Target, a PTS EIIA type-2 domain-containing protein from Nitrobacter vulgaris: MQLADYLSEENTLVDVQASTKTDLLSNLCARAAVAASSDEKTVSCEILKREGLGSTGVGGGVAIPHARIPGLKSAFGVLARLQKPIDFEAIDGEPVDIVFLLLLPTATSGEHLNVLAAVARRLRNAEALQALRQAQDGAAFHSAMVA

Starting antibody Fv: VH: EVKLHQSGAELVNPGASVKISCKAPGYSILKFAVEWVKQRPGHGLEWIGEIFAQLGNINYNEKFKDKATFTADTSSNTAYMQLSSLTSDDSAVYYCAKIEPGYWGQGTTVTVSS VL: DIELTQSPSSMYASLGERVTITCKASQDVNNELNWFQQKPGKSPKTLIYHAKKLMDGVPSRFSGSGSGQDYSLIISSLEFEDMGIYYCLQYYDVTITFGGGTKLELK

In silico complex, binder last:
């Protein structure tokens, strides 16, 4: 599985400013909806609904908000590094600075791809996280995630 | 340090089901993907799949998708693997594990009688 | 699936000898590779994770090296307690796969 198939460079965002979890998710959902040609209200509703079942802040400053989106044909990602870490209600109680928003199709063909698992494994890789945090521009940030 | 503790050995009849538990005392099962692994003499080690309960994410090895079912109970801090429609090929030692850093449960021996 | 080929499948070595066990992946696994030991009748014990990182409590005579497709486990000076079977695993791919193992026996 190649993460580059689900995350293009233009959807990697460095130095994102947000004061709250809700503001961040609204901004990322708006960005993702435009980029994926999906309805923003639908994307925002599904992401917030999933997040309300339990935080996707998995620890180590990382969150992976995700949801299945009606009408989406393939998985679609937006990756952000926050200028200042925010409270994301993460399981370890630490603030989050790396957020991967992942939109998933609802009734996919039998593509056994588990994009969420691939993203989660990459974001537990300490060398990848260090490179993501040290990246000076979007190209370096994208390369650190997908290489 | 994470210590993984599994339920005890099982002797079961063909066609039955068995449910194996995996606990991490003092460490939240939500903080990592719990891996399940099968080991038989002469067949090496085989990854059955994983559950990352915090993300609501479950991955099965295609080979085991009709054999194994993963669940997690956050209130008891326990992950489970259920094996169904047991045959002699299912007689093995089963491990739960964490991969990075790597920790293994003590193993659960399942013996399917003939 | 990513295939891991361990070499040798078994070997004899003397106490104090330097032992090298290799694991070749069918594709680049980006250091997402662990080494573990299993003694007869016991559960696996991870020695090295992320190709080169030593687990707490594992003796410093163990080390990992390599990158890309080619990885090695090194025991700098073999001790009696090091007898057992050594395995690699990769977790770069969603499907985790294991090497066939290397049985290490003392002369």

The site has two parts. VH reaches a largely hydrophobic patch around target T56, V58, I64, H66 and I91. VH and VL together meet the stretch from target N114 to E127, which is mostly helical and includes R121.

Numbering is sequential along each chain, with no antibody scheme applied. All structures and binding effects here are computed, not measured. "The parent" means the best design so far.

## VL Y91->M

VL Y91, in CDR-L3, only grazes target R121. One would expect the methionine variant to bind more tightly than the parent.

M91 hydrogen-bonds to R121 through its backbone, and VL K53 now reaches target E127. Since the bond comes from the main chain, the gain may reflect how the loop settles more than methionine's own chemistry. This becomes the parent.

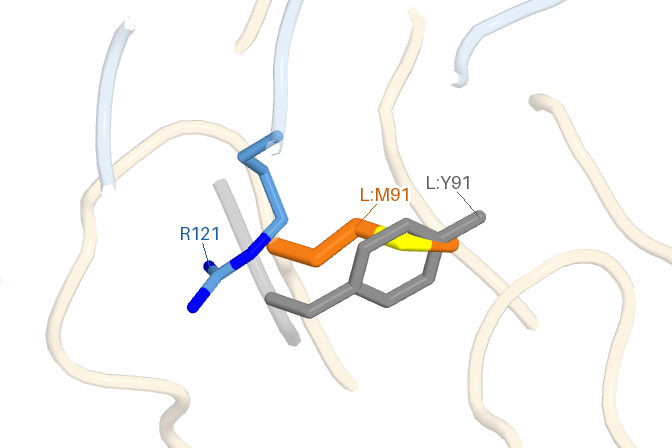
VL Y91->M beside target R121, with the old side chain in gray, the new one in orange and the target in blue. Here and below, any dashes link polar atoms that lie close in one sampled model; a bond that most other predictions lack is treated as absent in the text.

## VL V94->P

VL V94, in CDR-L3, rests against target A117 and A118 and makes a backbone hydrogen bond to R121. From what the model says, proline likely has little effect on binding.

P94 keeps A118 and the hydrogen bond, trading A117 for target M1 and N114. Either compact nonpolar residue seems to suit this surface. The parent keeps valine.

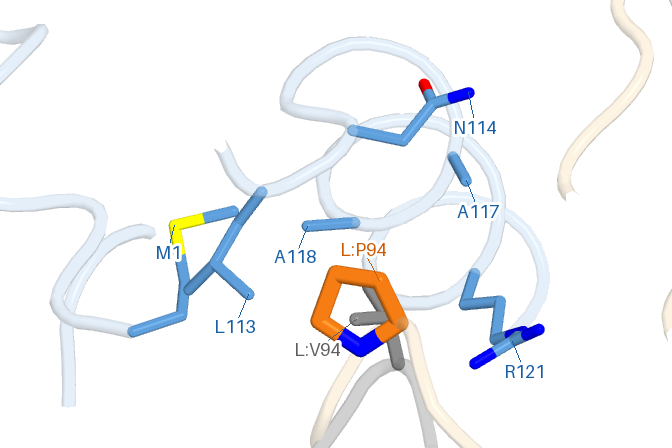
VL V94->P with target N114, A117, A118 and R121.

## VH K31->D, VH L55->Y and VL V94->D

VH K31 touches target I91 and D92, VH L55 lies against target T56, V58 and I64, and VL V94 covers target A117 and A118. This trio is predicted to make a far poorer binder than the parent.

The complex cannot be modelled reliably. Charge repulsion near target D92, a crowding ring and a carboxylate against alanines are all plausible causes, but none is isolated. All three are dropped.

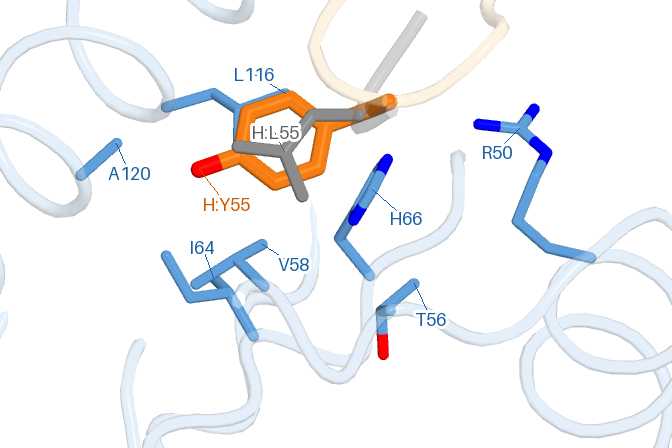
VH L55->Y with target T56, V58, I64 and H66.

## VH L30->D, VH A33->L and VH N59->L

In CDR-H1, L30 brushes target I91 and A33 brushes target R124. In CDR-H2, N59 contacts target N114 and A117. In silico, these substitutions together should lower affinity sharply.

D30 remains marginal, L33 meets target R121, and L59 adds target L113, while VH L55 loses target I64. The added bulk may shift VH, though this variant cannot assign blame. The parent stays.

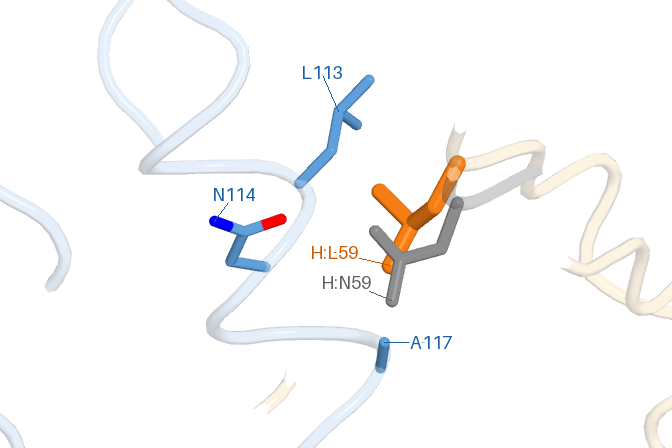
VH N59->L with target L113, N114 and A117.

## VL E32->D

VL E32, in CDR-L1, forms a salt bridge with target R122. One would expect aspartate to bind about as tightly.

The shorter acid hydrogen-bonds to target N125 instead, and VL K53 loses target E127. One polar interaction apparently compensates for another. The parent is unchanged.

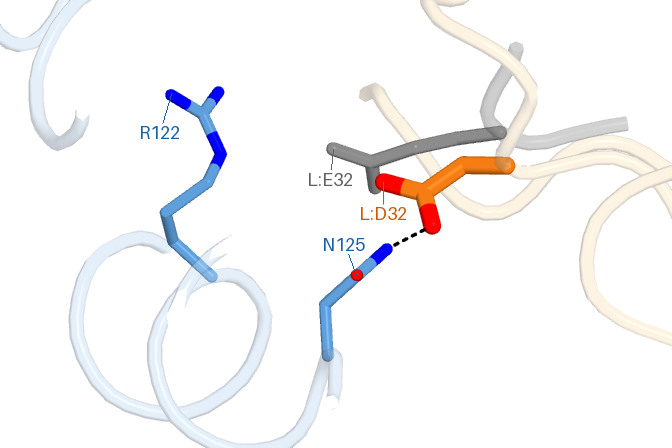
VL E32->D with target R122 and N125.

## VH E35->W

VH E35, at the end of CDR-H1, has no consistent target contact. The model suggests that tryptophan likely diminishes binding.

W35 has none either, but VH F52 loses target A120 and VL E32 loses its bridge to target R122. This position typically faces the VH-VL junction, so a large ring may disturb neighbouring loops. It is not kept.

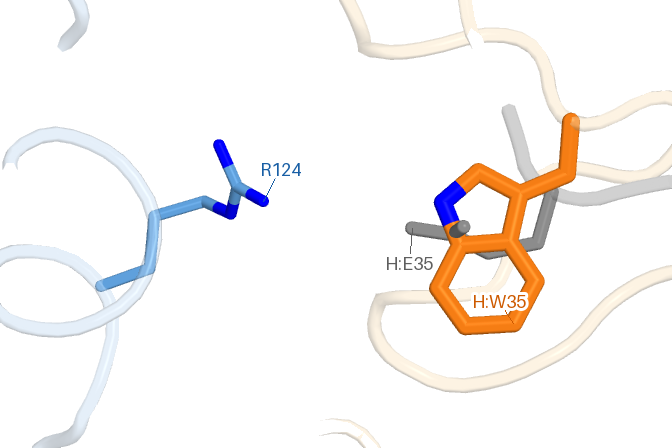
VH E35->W with target R124.

## VH N57->L

VH N57, in CDR-H2, lies against target L116. Leucine is predicted to make a better binder than the parent.

L57 covers both L116 and A117. A hydrocarbon side chain probably suits this nonpolar helix face better than an amide does. VL E32 also gains contact with target N125, while VH F52, VL H50 and VL K53 each lose a contact. This is the new parent.

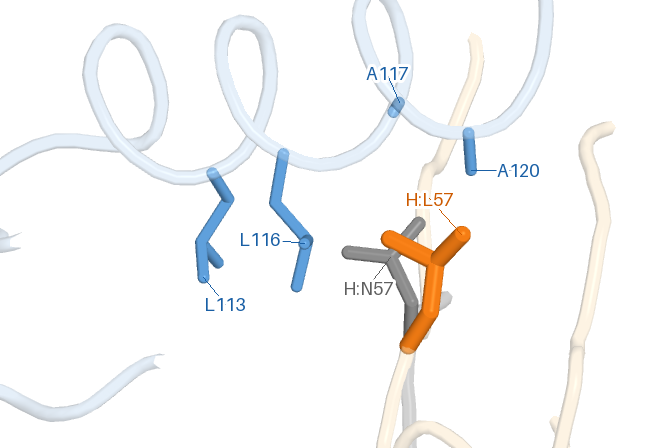
VH N57->L with target L113, L116, A117 and A120.

## VH L57->M

VH L57 now sits on target L116 and A117. In silico, methionine should leave affinity about the same.

M57 touches the same pair, suggesting that hydrophobic character matters more here than exact shape. Leucine stays.

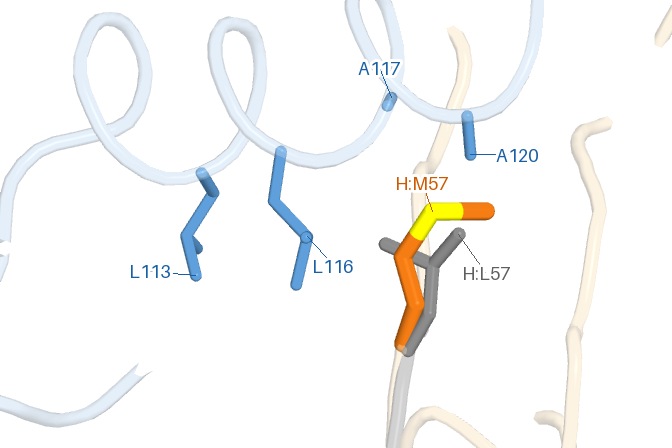
VH L57->M with target L113, L116, A117 and A120.

## VL I96->M

VL I96, in CDR-L3, leans on target R121. One would expect the methionine variant to bind about as tightly as the parent.

M96 keeps that contact. Presumably either residue can lie along the arginine's aliphatic stem. Isoleucine stays.

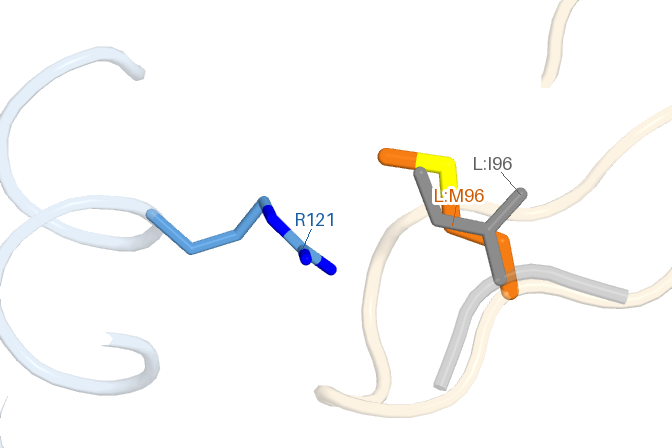
VL I96->M with target R121.

## VH A33->L

VH A33, which just reaches target R124, is now substituted alone. From what the model says, leucine likely diminishes binding greatly.

L33 presses against target R121. VH E50 loses a salt bridge to target R124, VL M91 loses its hydrogen bond to R121, and VL E32 loses target N125. New contacts from VH E100 and VL H50 do not compensate.

Leucine probably crowds the two arginines, which could also explain the earlier triple containing it. Alanine stays.

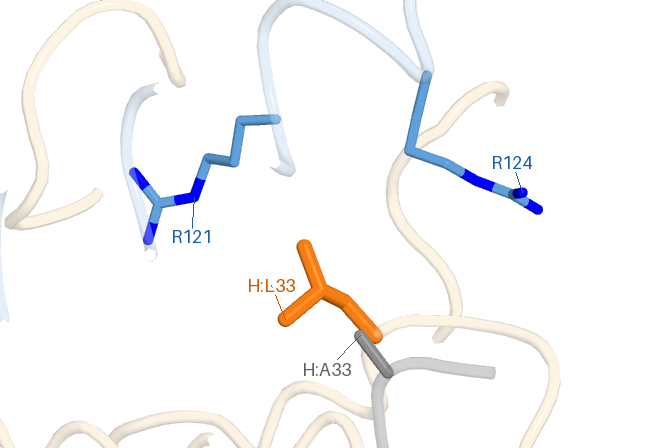
VH A33->L with target R121 and R124.

## VH Q54->Y

VH Q54, in CDR-H2, hydrogen-bonds through its backbone to target R50 and through its side chain to the backbone of target S55. It also touches target I91. Tyrosine is predicted to leave a poorer binder.

Y54 retains only the I91 contact. A rigid ring probably cannot reproduce the hydrogen-bond geometry of a slim, flexible side chain. The parent stands.

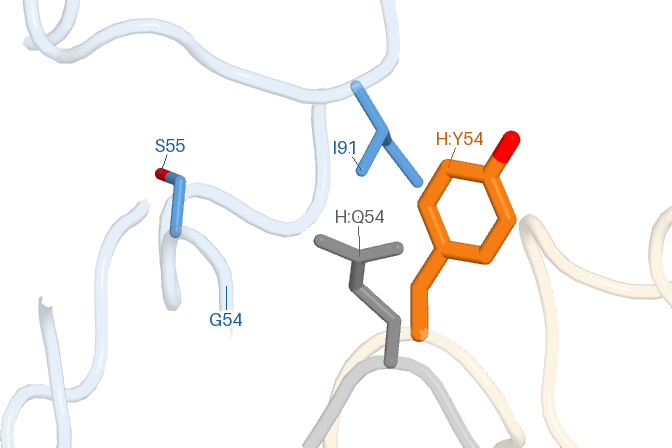
VH Q54->Y with target G54, S55 and I91.

## VH F52->I, VH L55->S and VH G56->Q

All three are in CDR-H2. F52 touches target V58, and G56 skims target R50. L55 contacts target T56, V58 and I64, with backbone hydrogen bonds to R50 and H66. In silico, the combination should lower affinity drastically.

No dependable binding mode emerges. Losing hydrophobic bulk or glycine's backbone freedom could be responsible, but the effects cannot be separated. None is kept.

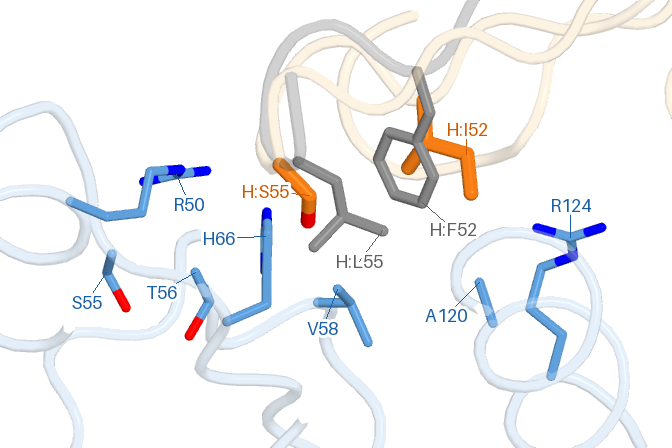
VH L55->S and F52->I with target T56, V58, H66 and A120.

## VH Q54->K, VL E32->D and VL M91->Y

VH Q54 bonds to target R50 and S55 and touches I91. VL E32 hydrogen-bonds to target N125, and VL M91 contacts target R121, with a backbone bond to it. One would expect this variant to bind more tightly than the parent.

K54 preserves all of glutamine's contacts, and D32 keeps the N125 bond. The restored Y91 makes the backbone bond to R121, so that bond does not require methionine. VL N30 and N31 gain hydrogen bonds to target N125 and E127 respectively, although VH E50 loses its bridge to target R124.

A better-seated CDR-L1 may explain the gain, but no single substitution can be credited. All three carry forward.

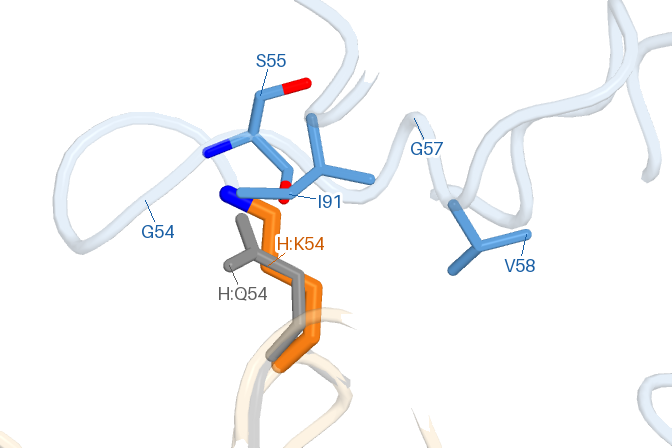
VH Q54->K with target S55, V58 and I91.

## VH E35->L, VL Y91->D and VL I96->L

All three residues border target R121: VH E35 marginally, VL Y91 through a backbone hydrogen bond, and VL I96 by direct packing. The model suggests that the combination likely diminishes binding severely.

D91 forms a salt bridge with target R124 but loses the R121 bond. L96 hardly reaches R121, L35 has no stable contact, and VH K54 loses its bond to target S55. Loosening the hold on R121 probably costs more than the bridge returns, though the individual effects are unknown. The parent stays.

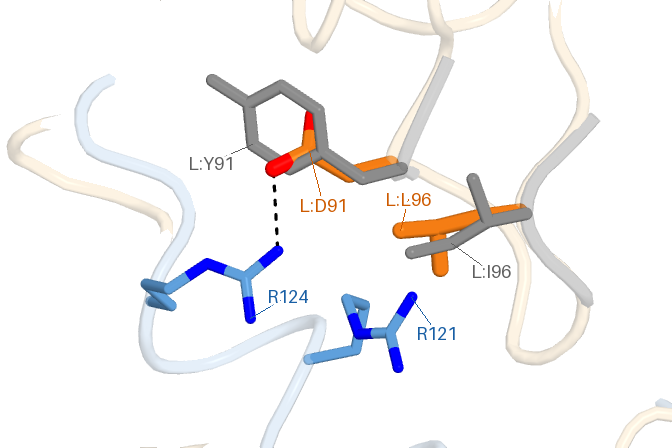
VL Y91->D and I96->L with target R121 and R124.

## What the predictions favor

The best design is the VH Q54->K, VL E32->D, VL M91->Y variant: VH: EVKLHQSGAELVNPGASVKISCKAPGYSILKFAVEWVKQRPGHGLEWIGEIFAKLGLINYNEKFKDKATFTADTSSNTAYMQLSSLTSDDSAVYYCAKIEPGYWGQGTTVTVSS VL: DIELTQSPSSMYASLGERVTITCKASQDVNNDLNWFQQKPGKSPKTLIYHAKKLMDGVPSRFSGSGSGQDYSLIISSLEFEDMGIYYCLQYYDVTITFGGGTKLELK

It differs from the start by VH Q54->K, VH N57->L and VL E32->D, with VL 91 back to tyrosine. It is predicted to bind far better than the start, and its interface is modelled with confidence.

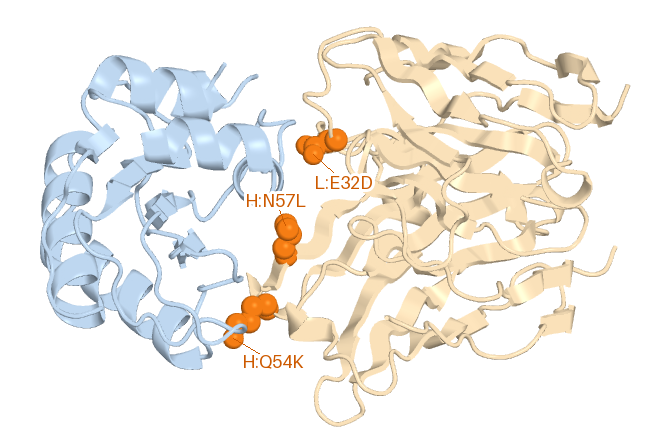
The final complex, with the target in pale blue, the binder in pale orange and side chains that differ from the start as orange spheres.

On the nonpolar surfaces, the predictions favor leucine or methionine at VH 57 for target L116 and A117, and valine or proline at VL 94 for target A118. VH F52 and L55 cover the target V58 patch and look worth preserving, although neither was changed alone. VH 54 appears to want a flexible hydrogen-bond donor, glutamine or lysine, for the backbone of target S55.

Target R121 is the hub, held by a salt bridge from VH E50, backbone bonds from VL 91 and 93, and isoleucine or methionine at VL 96. Polar VL residues at 30, 31, 32 and 50 engage target N125 and E127.

The predictions argue against extra bulk at VH 33 or 35, an aromatic ring at VH 54, and new contacts gained at the expense of those around target R121.